# Reading a minibinder's interface with an aldolase-family protein

The starting design is a 75-residue minibinder with three helices. It is modelled against a class II aldolase/adducin N-terminal domain-containing protein from Methylothermaceae, resting on the target's helices and neighboring loops. Every structure and outcome here is computed, and none is measured.

Target: MTSEGVIKFDLEYTPSPPSEWQGFPHLEAWRTIFFRLGLIGKDPNRYQGLSYGNISQRVGRKRFIISGTQTGGNASLGREHYCVIEKVALETGRVWAQGPIPPSSETLTHAAVYQASYQVNAVIHGHCPEIWQAADMMDYPQTPCSIEYGTPAMAKAVAALVIRRPFSGIIVMKGHRDGILSYANNIDNAGQLLVKTLAEVLAWEKAVMES

Starting binder: MSEEDLEGMSDADAEEFMAELARELERKFGDDGIEAQIRRQFADPNFLRNYDDDDGDTLADIAADFLAFFRFVTS

Folding the sequences together gives this model.
């Protein structure tokens, strides 16, 4: 399927200069960590060479900053690679955005997390085959396999899971190959949770191989 | 009920309206912690100050947004 990275929502995009939000250095630092770990990136042999992964931070009741479209392959992003989401109408799949670059194709999914819980202030989306394949064995929350990424249906499935775990969590996006969400009250906690989750899966794999 | 019906709602009425929606979510999802989570959120004195995108946001504005979200997730 060639829809990875394709925007599937109604986008009202206004080009504008980069945002000066205070959280940029810390958010980009965590994005860089996941780029180095391979959960955010670009691989010519995967997903038809399209980049994957995106990161966001809440900056207001309705507003969040999200990494821009097709930026996953860049080792380092500047403020010019981030987009401000002004509001999202989940029910109609409409997104109002401004900035120097259009937003990630996963914007509805990030918005669903933020709208499901005001306790959440950071969301990380990465691709991790190890966590994704382990979802049933580890009993991680997961979306139905029939639901495609970047759609209102995915946003609804994610929102339903976040309502039940409103402070932080991991979600395995079964309809989105290798897709993982990590969310928490700040970027440090969202990032630490994702790394810990990967370590748990890798430790389990090592234990199984030695048995 | 439309979002227009929520305009001008008192803080107390907005809080109770959101609590009613939260109880309906509890019934739908079988999770009895949702109402308590919603009430804790609005008891936080920093909540509106930290997330006010517009100096005029009220609990009625938040209730309207929560209603739209409720309709989305339960549709």
């Amino acid at each position: 399927m060639t829809s990875e990275g394709v925007i599937k929502f109604d986008l009202e995009y206004t080009p504008s200069p980069p945002s000066e939000w205070q959280g940029f250095p810390h958010l980009e630092a965590w994005r860089t960590i996941f780029f180095r770990l391979g959960l955010i990136g670009k691989d010519p042999n995967r997903y038809q060479g399209l980049s994957y992964g995106n990161i966001s931070q809440r900056v207001g009741r309705k507003r969040f900053i999200i990494s821009g479209t097709q930026t996953g392959g860049n080792a380092s992003l500047g403020r010019e690679h981030y987009c401000v989401i002004e509001k999202v109408a989940l029910e109609t799949g409409r997104v109002w955005a401004q900035g120097p670059i259009p937003p990630s194709s996963e914007t509805l999914t990030h918005a669903a997390v933020y709208q499901a819980s005001y306790q959440v202030n950071a969301v990380i989306h990465g691709h991790c085959p190890e966590i994704w394949q382990a979802a049933d064995m580890m009993d991680y929350p997961q979306t139905p396999c029939s639901i495609e990424y970047g759609t209102p249906a995915m946003a609804k499935a994610v929102a339903a899971l976040v309502i039940r775990r409103p402070f932080s969590g991991i979600i395995v996006m079964k309809g989105h190959r290798d897709g993982i969400l990590s969310y928490a009250n700040n970027i440090d906690n969202a990032g630490q949770l994702l790394v810990k989750t990967l370590a748990e899966v890798l430790a389990w794999e090592k234990a199984v191989m030695e048995s | 009920m439309s979002e227009e019906d929520l305009e001008g709602m008192s803080d107390a009425d907005a809080e109770e309206f959101m609590a009613e929606l939260a109880r309906e979510l509890e019934r739908k999802f079988g999770d009895d912690g949702i109402e308590a989570q919603i009430r804790r959120q609005f008891a936080d004195p920093n909540f509106l100050r930290n997330y006010d995108d517009d100096d005029g946001d009220t609990l009625a504005d938040i209730a309207a947004d929560f209603l739209a979200f409720f309709r989305f997730v339960t549709s």

The binder's Phe29, Ile34, Phe69 and Val73 gather around target Ile163, while Phe72 lies beside target Leu90. The binder's long loop and helix 3 surround target Arg61, forming salt bridges through Asp57 and Asp65. Each variant is built on the best design so far and compared with it.

## The long loop and helix 2

Problem: How does F42L+Y51F affect the starting design?

Solution: Predicted affinity is higher, and both changes are carried forward. Binder Tyr51 hydrogen-bonded to target Asn121 and the Arg61 backbone. Phe51 gives up those bonds, stays against target Arg58 and Arg61, and adds Gly60 and Tyr118, which suggests a site suited to a nonpolar ring. Binder Gln41 also gains a hydrogen bond to target Gln119. Position 42, in helix 2, has no lasting contact either way, but its contribution cannot be separated out.

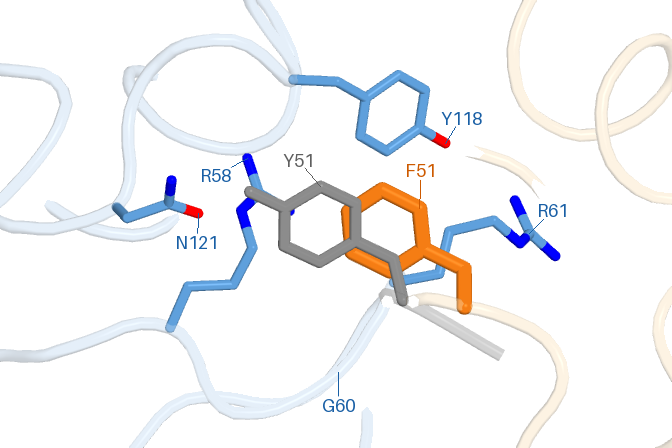
Y51F beside target Arg58, Gly60, Arg61, Tyr118 and Asn121, with the old side chain gray, the new one orange and the target's residues blue. In every panel, a dashed line is a polar contact in that particular model; the description keeps to bonds found in a majority of the models.

Problem: What follows from Q41L in helix 2?

Solution: The change is predicted to be neutral and is not kept. Leucine still lies against target Tyr118 but cannot hydrogen-bond to Gln119, and binder Phe51 loses touch with Tyr118. That hydrogen bond appears dispensable.

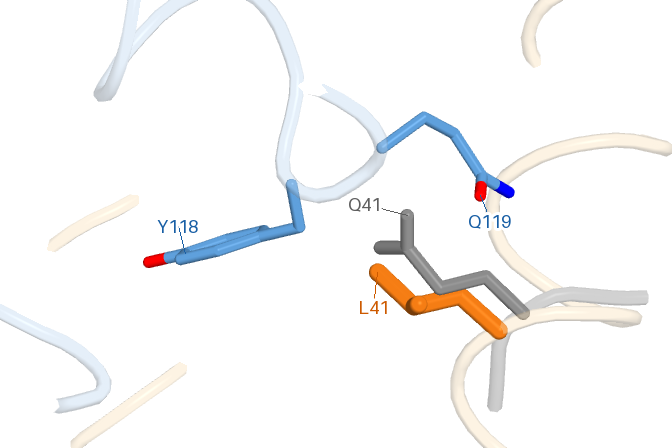
Q41L with target Tyr118 and Gln119.

## Around target Ile163

Problem: What does F29Q do in helix 1?

Solution: It is disfavored by the calculation, so Phe29 stays. The phenylalanine rested on target Ala160, and its backbone hydrogen-bonded to Arg164. Glutamine holds no lasting contact, the binder shifts, and its Gln41 leaves target Tyr118 and Gln119. The ring probably helps seat the binder on this nonpolar surface.

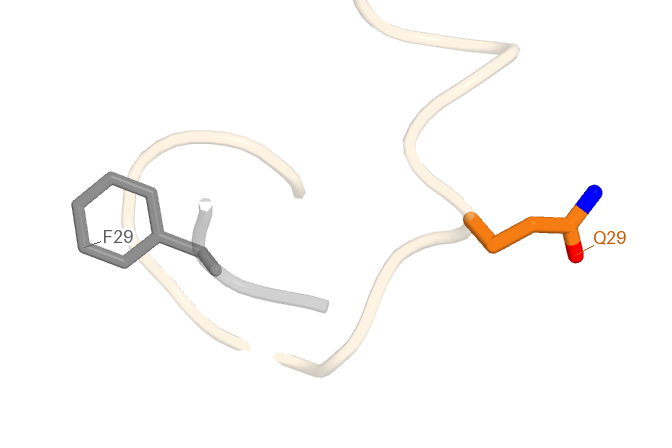
F29Q, with the old binder laid onto the new pose and no target residue close enough to draw.

Problem: How does I34Y fare in helix 2?

Solution: The change is predicted to be beneficial and is kept. Isoleucine touched only target Ile163. Tyrosine retains that contact, reaches Pro166 and hydrogen-bonds to the backbone of Ala116, while binder Leu25 joins in against Ile163. A long ring with a polar tip seems to suit a hydrophobic patch that borders an available backbone group.

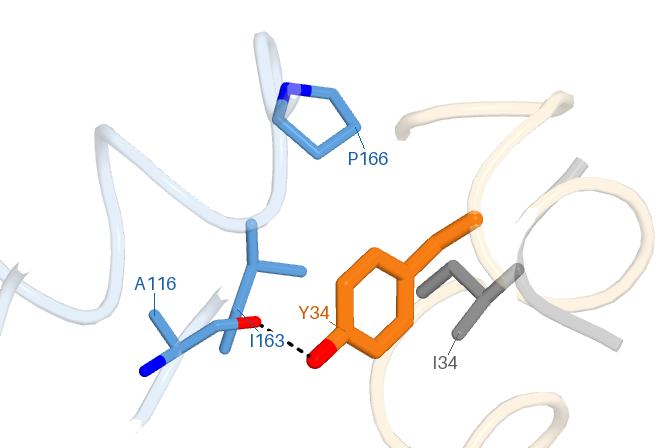
I34Y among target Ala116, Ile163 and Pro166.

Problem: What is the effect of Q37N+F69N, in helices 2 and 3?

Solution: Predicted affinity is lower, and neither change is kept. Binder Phe69 covered target Gln115, Ala116, Ala159 and Ile163, whereas Asn69 only hydrogen-bonds to the Gln115 backbone. Asn37 trades target Gln119 and Phe167 for Pro166 and a bond to the Arg164 backbone. Binder Leu25 and Phe29 also leave target Ile163. The new polar contacts probably fail to repay the lost hydrophobic cover, though neither change is isolated.

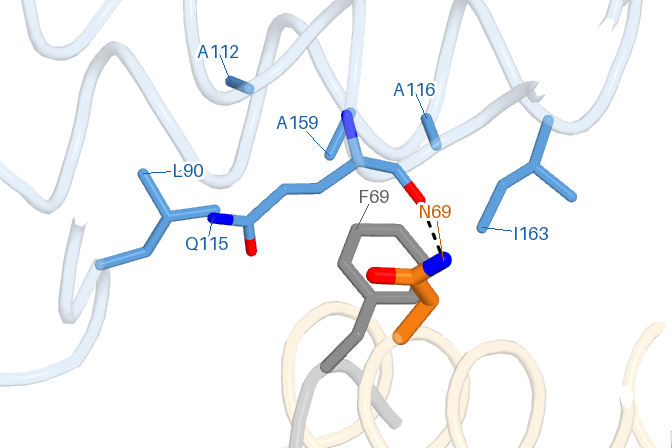
F69N near target Gln115, Ala116, Ala159 and Ile163.

Problem: How does Y34L+F51L+F69L compare?

Solution: The calculation disfavors it, and all three rings stay. Leu34 keeps target Ile163 but loses Pro166 and the bond to Ala116. Leu51 keeps target Tyr118 and gains a backbone bond to Arg61, but no longer rests on Arg58, Gly60 or Arg61. Leu69 misses target Ala159. Leucine is hydrophobic too, so size and shape likely matter, although the cost cannot be assigned to one position.

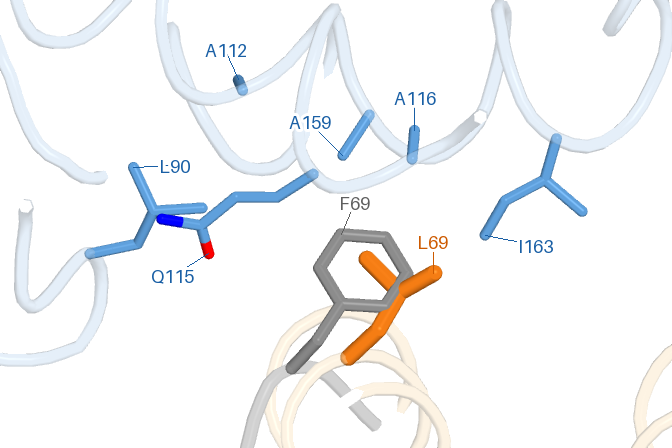
F69L near target Gln115, Ala116, Ala159 and Ile163.

## The Arg61 loop and the Pro166 edge of the target

Problem: What does D57E do in the binder's long loop?

Solution: Predicted affinity is about the same, and Asp57 stays. Both acids form a salt bridge with target Arg61, whose flexible side chain can presumably accommodate either length.

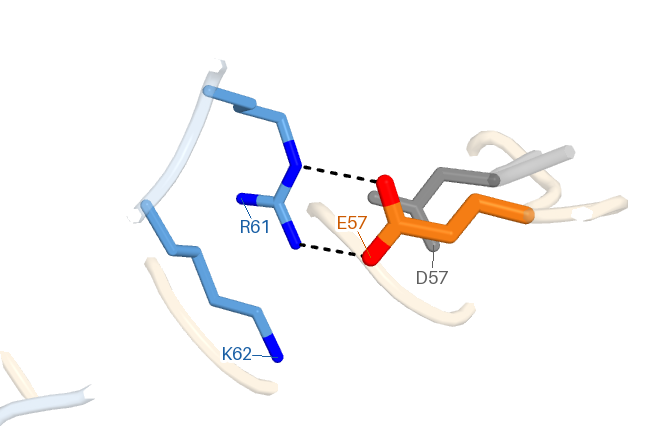
D57E with target Arg61 and Lys62.

Problem: What happens with Y34N?

Solution: It is strongly disfavored by the calculation, so Tyr34 remains. Asparagine only grazes target Pro166, losing both Ile163 and the bond to the Ala116 backbone. Binder Gln41 also comes away from target Tyr118. Asparagine can hydrogen-bond, but it apparently lacks the reach and nonpolar surface this site needs.

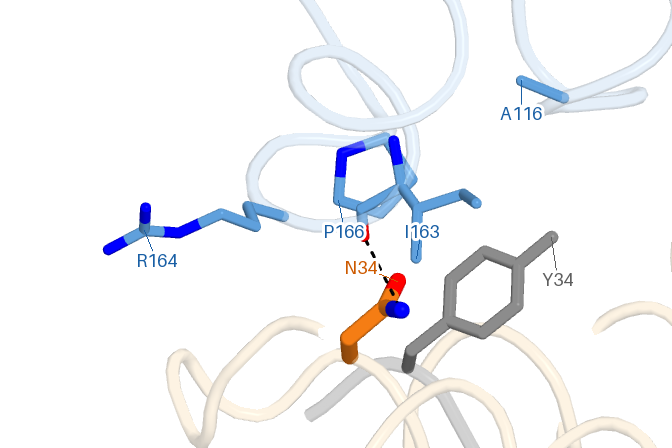
Y34N near target Ala116, Ile163, Arg164 and Pro166.

Problem: How does G33V+Q41L+I62V fare?

Solution: The combination is predicted to be beneficial, and all three changes are carried forward. Binder Gly33, just before helix 2, had no lasting contact, while Val33 rests on target Pro166. Leu41 only brushes target Tyr118 and Gln119, and binder Gln37 takes over the hydrogen bond to Gln119. In helix 3, Val62 meets target Arg61 as isoleucine did. Q41L was neutral earlier, so the added nonpolar contact at 33 is a plausible cause, though it is not tested alone.

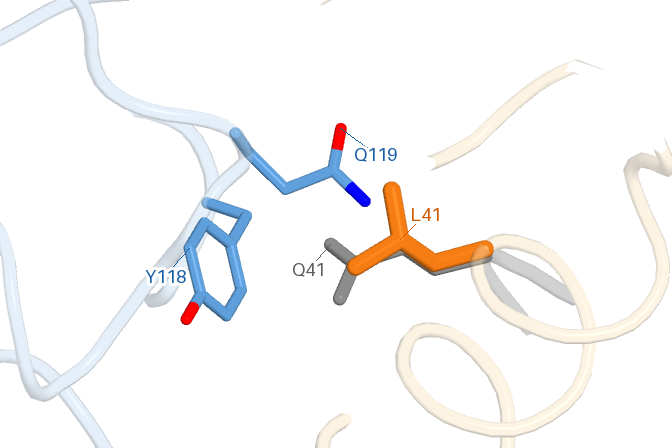
Q41L with target Tyr118 and Gln119.

## Connecting loops and the interface rim

Problem: What comes of D31S, in the loop after helix 1?

Solution: The calculation shows no preference, and Asp31 stays. Aspartate only skimmed target Arg164. Serine touches target Ile163 and hydrogen-bonds to its backbone, and binder Val33 reaches target Phe167. These extra contacts bring no clear predicted gain, perhaps because bonds at the rim compete with water.

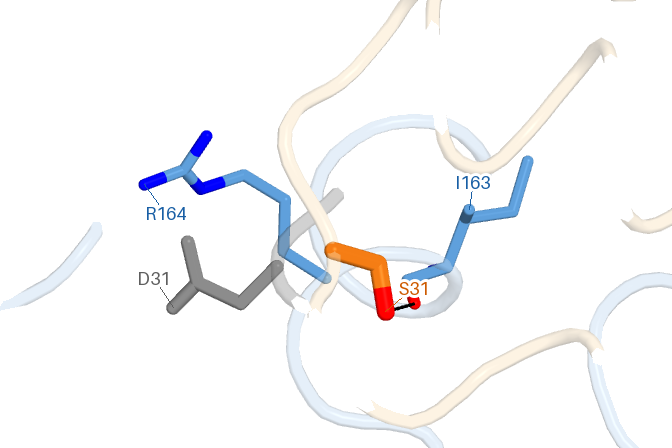
D31S beside target Ile163 and Arg164.

Problem: What about D31S+Q37N+A64I?

Solution: It is predicted to be neutral and is set aside. Ser31 again bonds to the backbone of target Ile163. Asn37 preserves the hydrogen bond to target Gln119 and the contact with Phe167, but loses Pro166. Position 64, in helix 3, has no lasting target contact as either alanine or isoleucine.

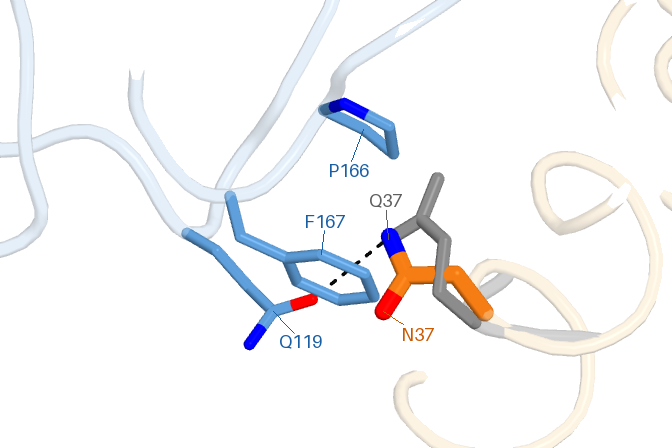
Q37N with target Gln119, Pro166 and Phe167.

Problem: How do the loop changes G30E+F47M affect the design?

Solution: Predicted affinity is much lower, and both are dropped. Binder Gly30 lightly touched target Arg164, and Glu30 forms no salt bridge or other lasting contact. Met47 lies against target Arg61 rather than Tyr118, where the phenylalanine sat, and binder Asp53 loses its hold on target Gly60 and Arg61. Losing the aromatic pairing may unsettle the long loop, or losing glycine may strain the turn after helix 1. This variant cannot distinguish the two.

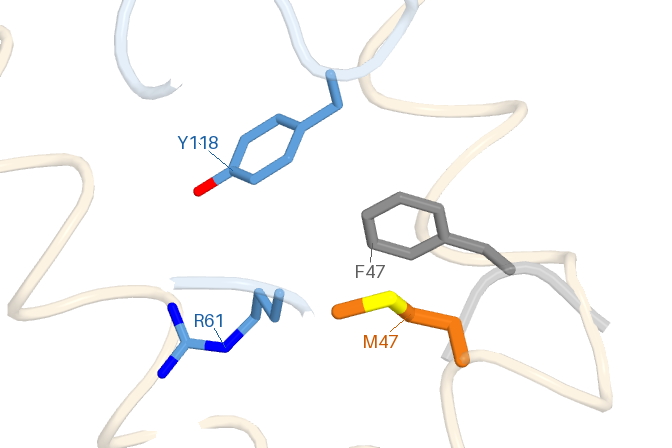
F47M with target Arg61 and Tyr118.

Problem: What is the result of Q37N+D52L?

Solution: Predicted affinity hardly moves, and the best design so far stands. Asn37 keeps all of glutamine's contacts, with target Gln119, Pro166 and Phe167. Loop position 52 merely goes from brushing target Val59 to brushing Arg61. Binder Arg40 gains a bond to target Gln119, while Phe51 loses target Arg58 and Gly60. Q37N now appears in two neutral variants, suggesting that F69N was the costlier part of Q37N+F69N.

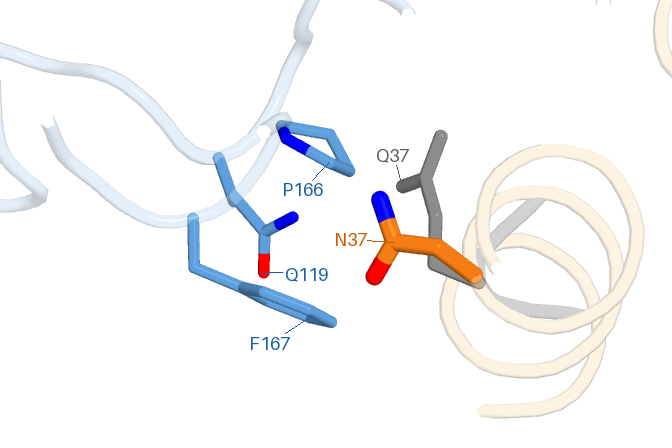
Q37N with target Gln119, Pro166 and Phe167.

Problem: How does L41W+D52Q+F72M fare?

Solution: It is predicted to be deleterious and is not kept. Trp41 makes fuller contact than leucine, covering target Ser117, Tyr118 and Gln119, but binder Gln37 loses its bond to Gln119. Gln52 only grazes target Gly60. In helix 3, Met72 retains target Leu90, Glu91 and Lys156 but loses the ring's contacts with Pro152 and Ala155. Poorer filling at 72 or crowding at 41 could each be responsible.

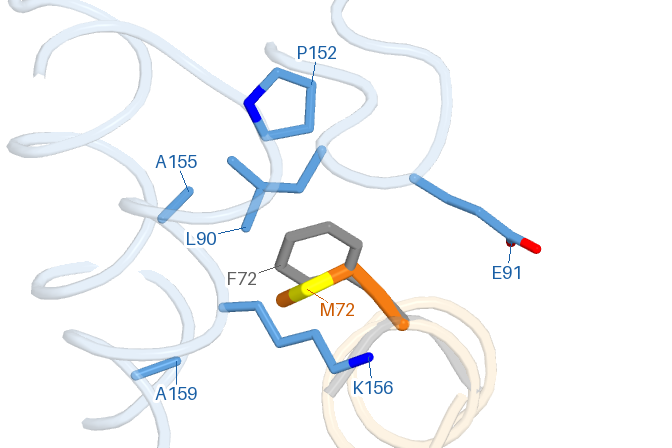
F72M among target Leu90, Glu91, Pro152, Ala155 and Lys156.

Problem: What does E26D+D31S do?

Solution: The calculation neither favors nor disfavors it, and it is not adopted. Position 26, in helix 1, has no lasting target contact with either acid. Ser31 now rests on target Arg164, and binder Gln37 loses its bond to target Gln119 at no evident cost.

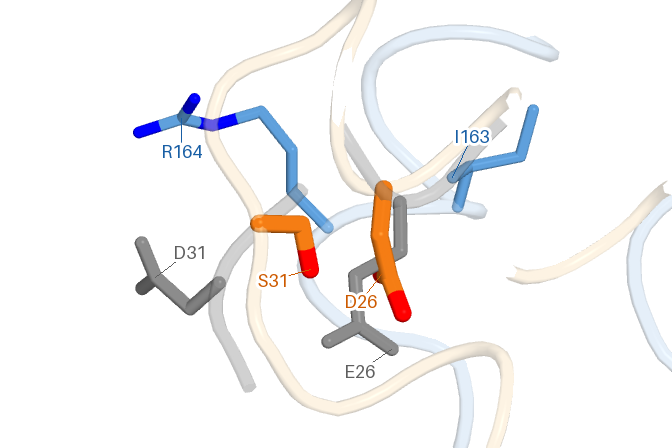
E26D+D31S, with target Ile163 and Arg164.

## The whole interface

The best design overall carries G33V+I34Y+Q41L+F42L+Y51F+I62V. The calculation strongly favors it over the start, and its interface is predicted with confidence.

Final binder: MSEEDLEGMSDADAEEFMAELARELERKFGDDVYEAQIRRLLADPNFLRNFDDDDGDTLADVAADFLAFFRFVTS

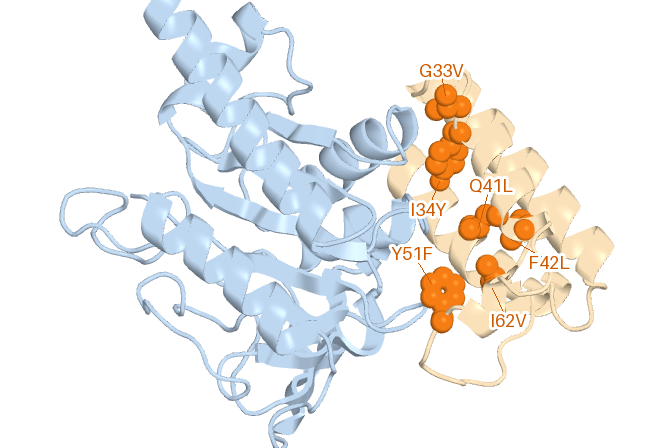
The final complex, with the target pale blue, the binder pale orange and the side chains that differ from the start as orange spheres.

The predictions favor broad nonpolar cover of target Ile163 and its neighbors. The clearest preferences, from single changes, are binder Phe29 over target Ala160 and Tyr34 reaching target Pro166 and the Ala116 backbone. Combined changes also support binder Phe69 near target Ala159, Phe72 by target Leu90 and Pro152, Val33 on target Pro166, and Phe47 and Phe51 against target Tyr118.

Target Arg61 pairs with acidic binder residues at 57 and 65, and either aspartate or glutamate serves at 57. Binder positions 31, 37 and 41 tolerate modest changes, and hydrogen bonds gained or lost there seem to matter little. The predictions argue against polar amides at 29 and 34, and more tentatively against replacing the other interface rings or Gly30.